The surface this antibody covers is part polar and part greasy: a run of acidic side chains and a few arginines lie beside a patch of aromatic and aliphatic residues. It belongs to a helix-turn-helix domain protein from Cyanophyceae, and it spans helices, loops and a short strand.

The target sequence is: MTFGVIFVKDLYKSVVNKYMGLVRLRIREYAKERGWTIKEVSERSGVVYSTLRTYARSPGLATVDVTALQKLARTFDVMMEDLIEVVEE

The binder is an antibody Fv, which starts as: VH: EVKLQESGGGLVQPGGSLKLSCATSGFTIDRYSMYWVRQTPEKRLEWVAYISGLFGSTYYPDTVKGRFTISRDNAKNTLYLQMSRLKSEDTAMYYCARFTVDGHFDYWGQGTTVTVSS VL: DIVLTQSPSSLSASLGDTITITCHASQNIFTRLSWYQQKPGNIPKLLIYKASNLHTGVPSRFSGSGSGTGFTLTISSLQPEDIATYYCQQRSLGSLTFGGGTKLEIK

All the structures and binding effects described here are computed predictions, and none has been measured. Residues are numbered sequentially along each chain, without an antibody numbering scheme. Binder residues are marked heavy-chain or light-chain, and all others belong to the target. Each trial edits the current lead, meaning the best design so far.

What does light-chain p.Leu93Tyr do in CDR-L3? Predicted binding stays about the same. The leucine rests against the target's Asp77 and Val78, whereas the tyrosine gives up Val78 and hydrogen-bonds to Asp77. Next door, light-chain Ser92 loses its own bond to Asp77, so the gains and losses may cancel. The starting design remains the current lead.

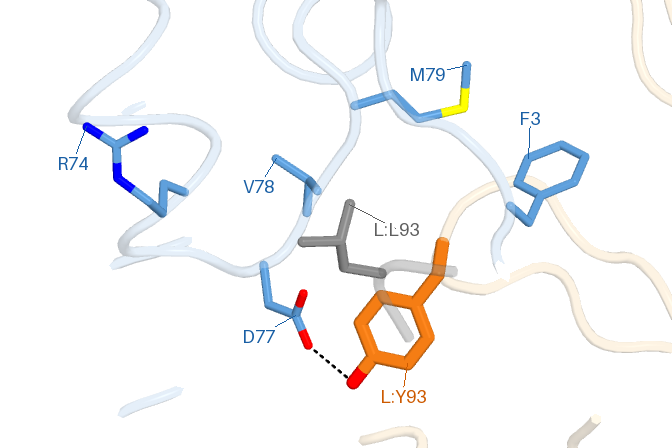
Light-chain p.Leu93Tyr is shown with the old side chain in gray, the new one in orange, and target residues including Asp77, Val78 and Met79 in blue. Here and below, any dashes link polar atoms that lie close in one sampled model; some don't hold up in repeat predictions, and the text doesn't count them.

How does heavy-chain p.Asp30Leu/p.Phe55His fare together with light-chain p.Phe30Arg? By the model, this variant is far less likely to bind. In the current lead, heavy-chain Asp30 in CDR-H1 only grazes Lys18 and Tyr19, while heavy-chain Phe55 in CDR-H2 nestles among Leu11, Val15, Met80, Glu81 and Ile84. Light-chain Phe30 in CDR-L1 lies against Arg34 and Trp36.

The variant cannot be placed reliably on the target, so its contacts are unknown. Histidine may be too polar for that mostly greasy site, and arginine may repel Arg34, but no edit can be singled out. None is kept.

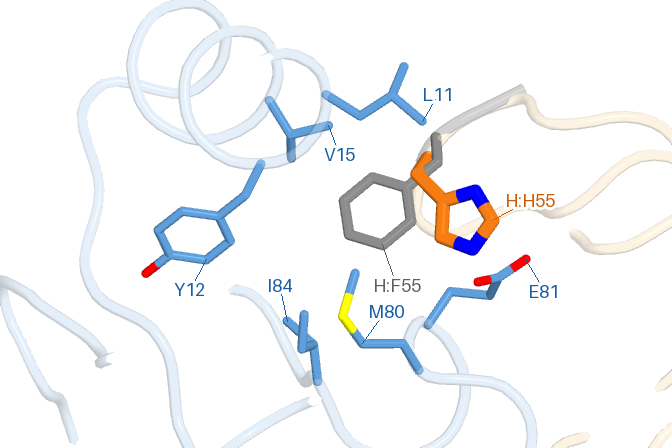
Heavy-chain p.Phe55His is laid onto the earlier design's pose, near target Leu11, Val15, Met80 and Ile84.

What comes of heavy-chain p.Val101Leu in CDR-H3? The design is predicted to bind more tightly. Valine touches only Arg26, but the longer leucine also reaches Asp82 and Glu85 and makes a backbone hydrogen bond to Arg26. Heavy-chain Asp102 gains a salt bridge with Arg26, and light-chain Arg32 gains hydrogen bonds to the backbone of Phe76 and Asp77.

In exchange, heavy-chain Ser52 loses its bond to Glu81, light-chain Ser92 loses its bond to Asp77, and heavy-chain Leu54 leaves Val86. The extra carbon plausibly fills a gap and lets the Fv settle differently. This becomes the current lead.

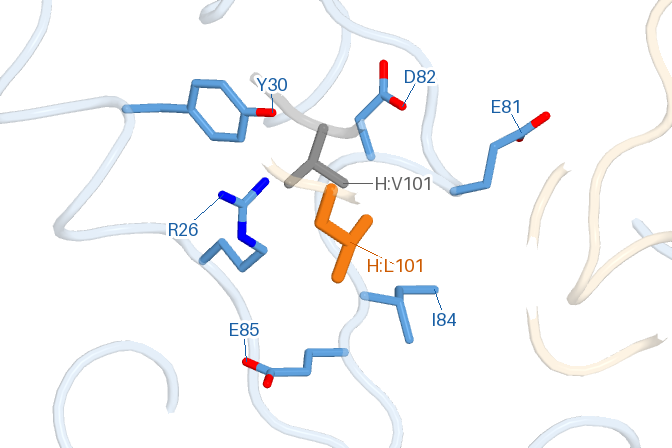
Heavy-chain p.Val101Leu appears with target Arg26, Asp82 and Glu85.

Does heavy-chain p.Asp30Met make a difference in CDR-H1? By the model, binding is about as likely as before. Where aspartate skims Lys18 and Tyr19, methionine lies against the Tyr19 side chain. That added contact seems to be worth little here, and the current lead stays.

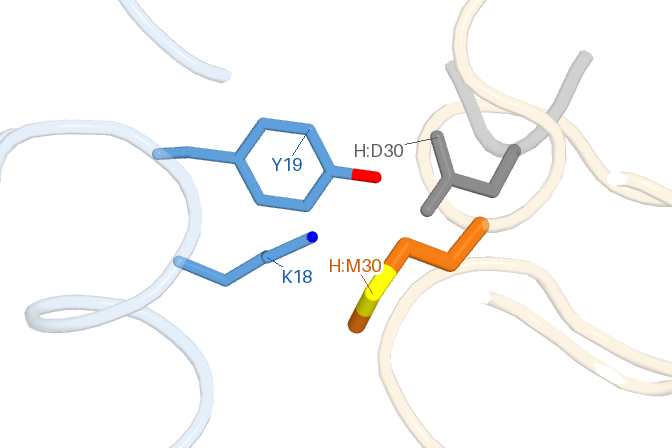
Heavy-chain p.Asp30Met is drawn beside target Lys18 and Tyr19.

What about light-chain p.Phe30Leu in CDR-L1? Predicted binding hardly moves. In the current lead the phenylalanine leans on Glu33 and Arg34, and leucine does the same, which suggests that the aromatic ring is dispensable. Elsewhere, heavy-chain Leu54 regains Val86 and heavy-chain Tyr50 loses a hydrogen bond to Glu81. The current lead is unchanged.

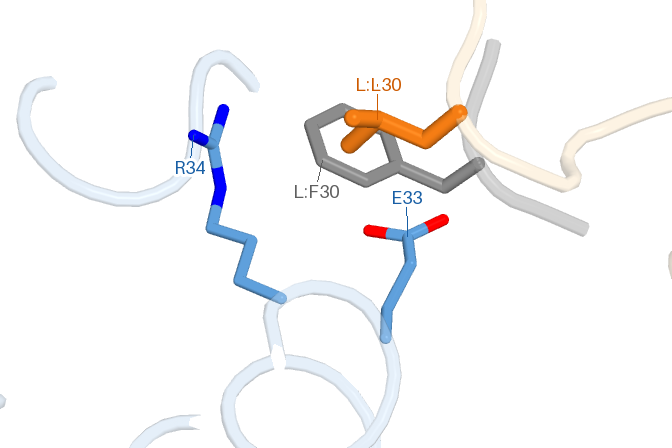
Light-chain p.Phe30Leu is shown with target Glu33 and Arg34.

What happens when heavy-chain p.Phe55Tyr joins light-chain p.Phe30Tyr/p.Arg91Tyr? Binding becomes much less likely, by the model. Beforehand, heavy-chain Phe55 contacts Leu11, Met80 and Glu81, light-chain Phe30 contacts Glu33 and Arg34, and light-chain Arg91 in CDR-L3 forms a salt bridge with Asp82.

No trustworthy arrangement of the new complex emerges. Removing the charge that pairs with Asp82 could be costly, as could pushing a hydroxyl into a greasy site, but the trial cannot separate these effects. The edits are dropped.

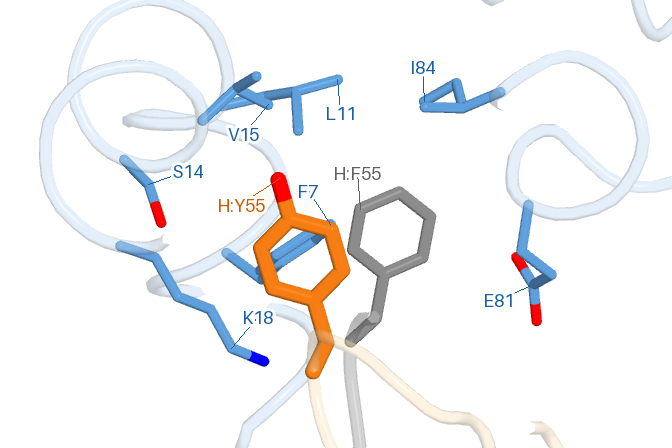
Heavy-chain p.Phe55Tyr is overlaid on the earlier design's pose, with target Leu11, Val15, Glu81 and Ile84.

How does the design respond to heavy-chain p.Tyr59Val in CDR-H2? It is predicted to bind about as tightly as before. The tyrosine sits against Met79, while the shorter valine makes no lasting contact. A hydrogen bond to Glu81 passes from heavy-chain Tyr50 to heavy-chain Ser52, and light-chain Leu93 slips off Asp77. The ring's contact with Met79 appears expendable, but removing it brings no advantage, so the current lead stands.

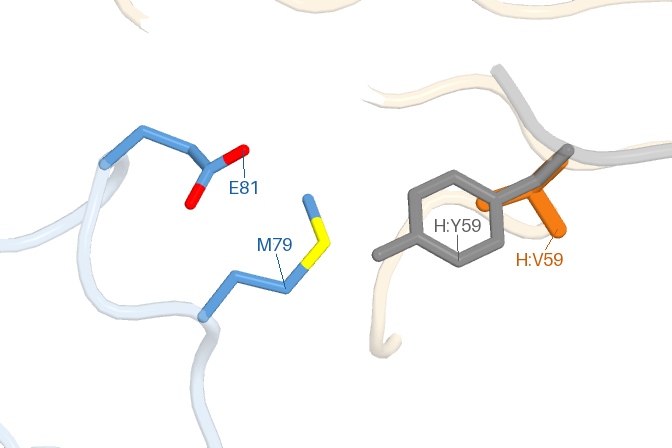
Heavy-chain p.Tyr59Val is drawn with target Met79 and Glu81.

What follows from heavy-chain p.Asp30Met/p.Arg31Leu combined with light-chain p.Phe30Leu? This combination is predicted to bind more tightly. In CDR-H1, heavy-chain Arg31 had a salt bridge with Glu88, and its replacement instead packs against Tyr19, Val86 and Glu88. Heavy-chain Met30 reaches Tyr12 and Val15, where the aspartate had only brushed Lys18 and Tyr19. Light-chain Leu30 keeps Glu33 and Arg34. Heavy-chain Leu54 shifts from Tyr19 to Tyr12, and heavy-chain Ser52 takes over the Glu81 bond from heavy-chain Tyr50.

A more hydrophobic CDR-H1 seems to suit the target's greasy patch. The other edits were each neutral alone, which points to heavy-chain p.Arg31Leu or its cooperation with them, though it is never tested by itself. All three edits enter the current lead.

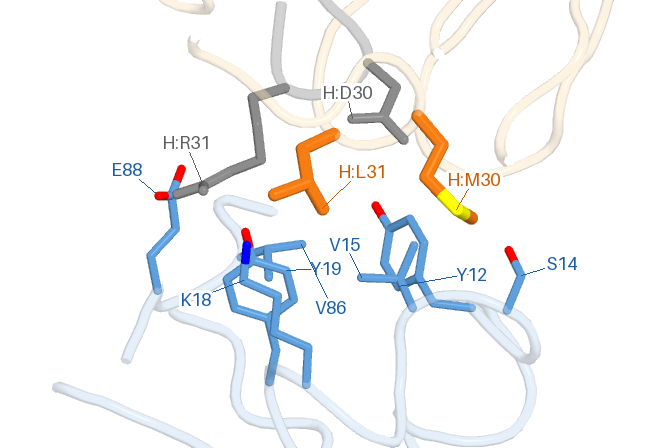
Heavy-chain p.Asp30Met/p.Arg31Leu appears with target Tyr12, Val15, Tyr19, Val86 and Glu88.

Does heavy-chain p.Met30Ile change the picture? Predicted binding is essentially level. The shorter, branched isoleucine holds on to Tyr12 but lets go of Val15, so this CDR-H1 position seems to tolerate different hydrophobic shapes. Methionine stays.

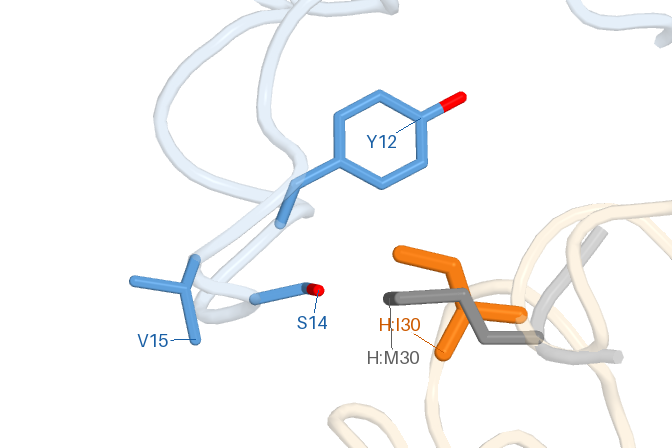
Heavy-chain p.Met30Ile is shown near target Tyr12, Ser14 and Val15.

Where does heavy-chain p.Met30Ser/p.Gly53Ala/p.Leu101Val take the design? It is predicted to bind far more weakly. Heavy-chain Ser30 loses the methionine's hold on Tyr12 and Val15. Heavy-chain Val101 still touches Arg26, but lacks the backbone bond and the reach to Asp82 and Glu85. In CDR-H2, heavy-chain Ala53 just brushes Glu81, where glycine had no stable contact.

Heavy-chain Phe55 picks up Ile84, and the Glu81 bond moves from heavy-chain Ser52 to heavy-chain Tyr50. Undoing the earlier leucine gain probably contributes, although each edit's share is unknown. The set is discarded.

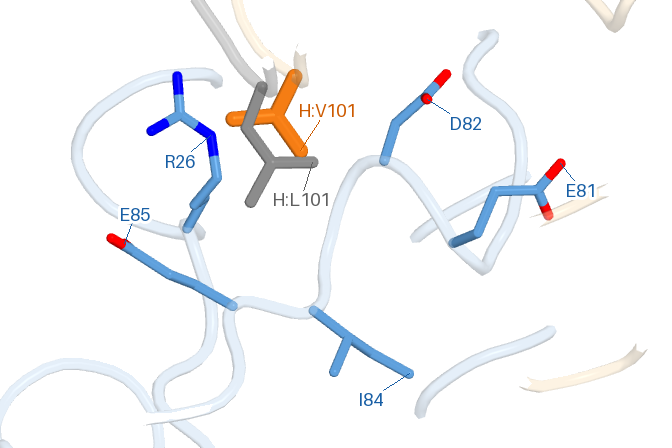
Heavy-chain p.Leu101Val is drawn with target Arg26, Asp82 and Glu85.

What is the effect of light-chain p.Leu93Pro in CDR-L3? The model makes this variant much less likely to bind. Leucine touches Val78 in the current lead, and proline touches Asp77, Val78 and Met79. Heavy-chain Thr28, Leu54 and Phe55 also gain packing, on Tyr19, Leu11 and Ile84 respectively. Against that, heavy-chain Tyr50 leaves Met79, heavy-chain Ser52 loses its Glu81 bond, and light-chain Arg32 stops packing against Glu33.

These contacts do not readily explain so large a drop. Since tyrosine was tolerated here earlier, proline's constrained backbone may be the trouble. Leucine is retained.

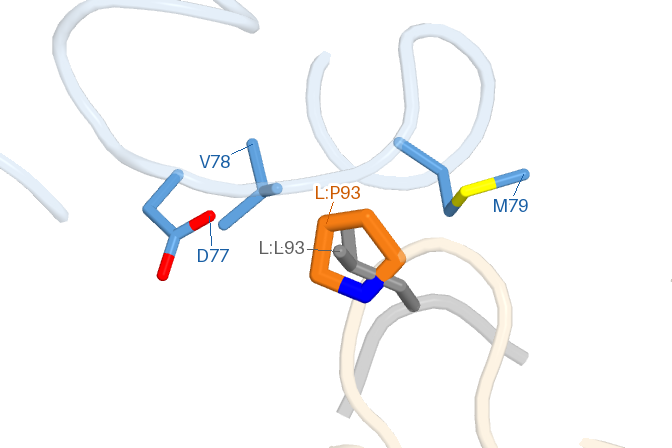
Light-chain p.Leu93Pro appears beside target Asp77, Val78 and Met79.

How does light-chain p.Arg32Lys play out in CDR-L1? The variant is predicted to bind much more weakly. Arginine lies against Glu33, forms a salt bridge with it and hydrogen-bonds to the backbone of Phe76 and Asp77, at the price of sitting near the positive Arg34. Lysine keeps only that unfavorable proximity. Light-chain Leu30 also loses Glu33, and heavy-chain Met30 loses Val15.

The charge is the same, so the likely difference is arginine's flat guanidinium group, which can donate hydrogen bonds across a wider span. The arginine stays.

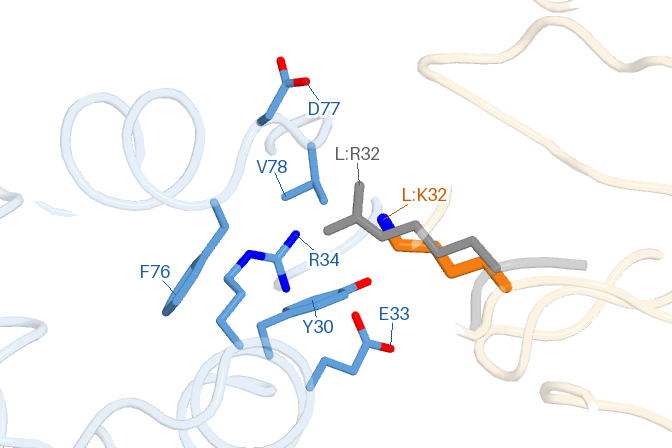
Light-chain p.Arg32Lys is shown with target Glu33, Arg34, Phe76 and Asp77.

What results from heavy-chain p.Thr28Val with light-chain p.Leu30Asn/p.Arg32Pro? By the model, the design is far less likely to bind. Heavy-chain Thr28 in CDR-H1 hydrogen-bonds to Tyr19, whereas valine has no hydroxyl and makes no persistent contact. Light-chain Asn30 keeps Arg34 but not Glu33, and light-chain Pro32 merely grazes Glu33, with none of the arginine's bonds. Heavy-chain Phe55 gains Ile84. Given the previous trial, losing the arginine is a plausible cause, though the other edits may add to it. None is carried forward.

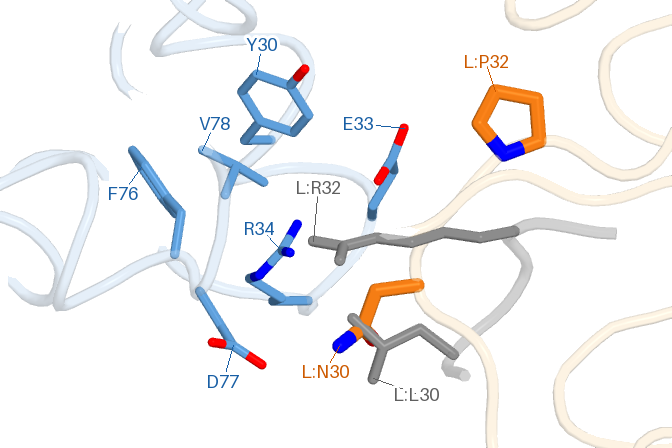
Light-chain p.Leu30Asn/p.Arg32Pro is drawn with target Glu33, Arg34, Phe76 and Asp77.

What does heavy-chain p.Ser52Lys bring to CDR-H2? Far weaker binding is predicted. Serine touches Glu81 and hydrogen-bonds to it, while lysine keeps the touch and trades the bond for a salt bridge with Asp82. Heavy-chain Tyr50 loses Met79, and heavy-chain Thr28 gains packing on Tyr19.

The serine's bond has been lost before without evident harm, so bulk or charge is the likelier problem. Lysine may crowd the site, or compete with light-chain Arg91 for Asp82. The current lead keeps serine.

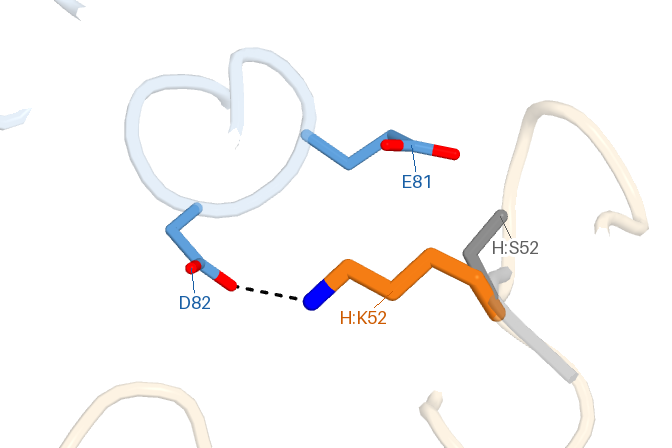
Heavy-chain p.Ser52Lys appears with target Glu81 and Asp82.

How does light-chain p.Ser92His fare in CDR-L3? The edited Fv is predicted to bind more tightly. Serine has no consistent target contact in the current lead, but histidine both rests against Asp77 and hydrogen-bonds to it. Heavy-chain Thr28 also gains packing on Tyr19. The larger polar side chain probably spans a gap that serine no longer bridges. This variant becomes the current lead.

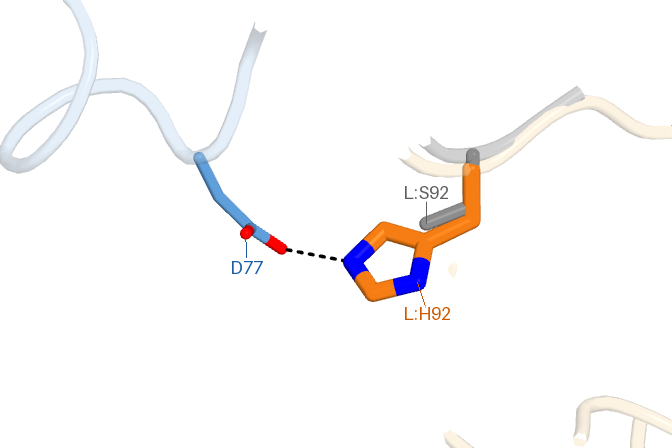
Light-chain p.Ser92His is shown beside target Asp77.

What happens with light-chain p.Leu30Thr in CDR-L1? It is predicted to bind far more weakly. Leucine's packing against Glu33 and Arg34 gives way to a hydrogen bond with Glu33. Light-chain Arg32 loses its bond to the Phe76 backbone, and heavy-chain Thr28 loses its hold on Tyr19.

Phenylalanine and leucine performed alike here, which suggests that the position needs a sizable nonpolar group against the carbon stems of these charged target residues. The edit is not kept.

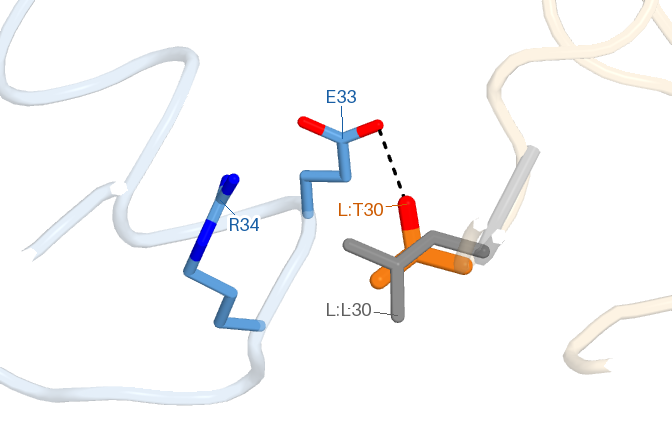
Light-chain p.Leu30Thr is drawn with target Glu33 and Arg34.

What comes of heavy-chain p.Tyr32Asn in CDR-H1? By the model, binding is about equally likely. The tyrosine only skims Glu88 and the asparagine makes no regular contact, so there seems to be little at stake. The current lead stays as it is.

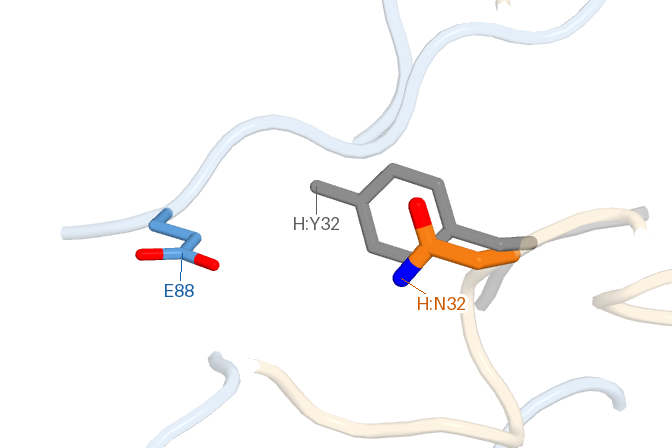
Heavy-chain p.Tyr32Asn appears with target Glu88.

The best design overall carries heavy-chain p.Asp30Met/p.Arg31Leu/p.Val101Leu and light-chain p.Phe30Leu/p.Ser92His. It is predicted to bind far more tightly than the starting design, and its interface is modelled with confidence.

Its sequence is: VH: EVKLQESGGGLVQPGGSLKLSCATSGFTIMLYSMYWVRQTPEKRLEWVAYISGLFGSTYYPDTVKGRFTISRDNAKNTLYLQMSRLKSEDTAMYYCARFTLDGHFDYWGQGTTVTVSS VL: DIVLTQSPSSLSASLGDTITITCHASQNILTRLSWYQQKPGNIPKLLIYKASNLHTGVPSRFSGSGSGTGFTLTISSLQPEDIATYYCQQRHLGSLTFGGGTKLEIK

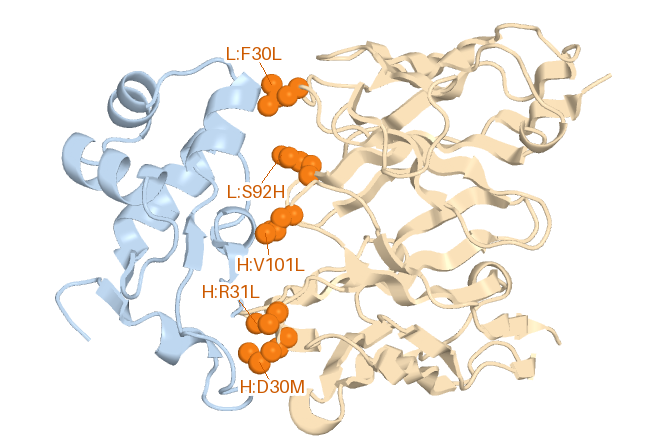
The whole final complex shows the target in pale blue and the binder in pale orange, with side chains that differ from the start as orange spheres.

For this target, the predictions favor hydrophobic cover over Tyr12, Val15, Tyr19 and Val86, supplied by heavy-chain Met30 (or isoleucine), Leu31 and Leu54, with heavy-chain Phe55 nearby on Met80 and Glu81. They also favor nonpolar bulk against some charged residues: heavy-chain Leu101 among Arg26, Asp82 and Glu85, and leucine or phenylalanine at light-chain position 30 against Glu33 and Arg34.

The favored polar contacts appear to depend on shape as well as charge. Light-chain Arg32 links Glu33 with the backbone of Phe76 and Asp77, light-chain His92 reaches Asp77, and the small heavy-chain Ser52 fits beside Glu81. Salt bridges from light-chain Arg91 to Asp82 and heavy-chain Asp102 to Arg26 are also present, though neither is tested alone. Heavy-chain positions 32 and 59 look more forgiving.

The predictions argue against lysine at light-chain position 32 or heavy-chain position 52, threonine at light-chain position 30, proline at light-chain position 93, and shortening heavy-chain Leu101 to valine. On this surface, they favor a new polar contact when it leaves the surrounding packing and hydrogen bonds in place.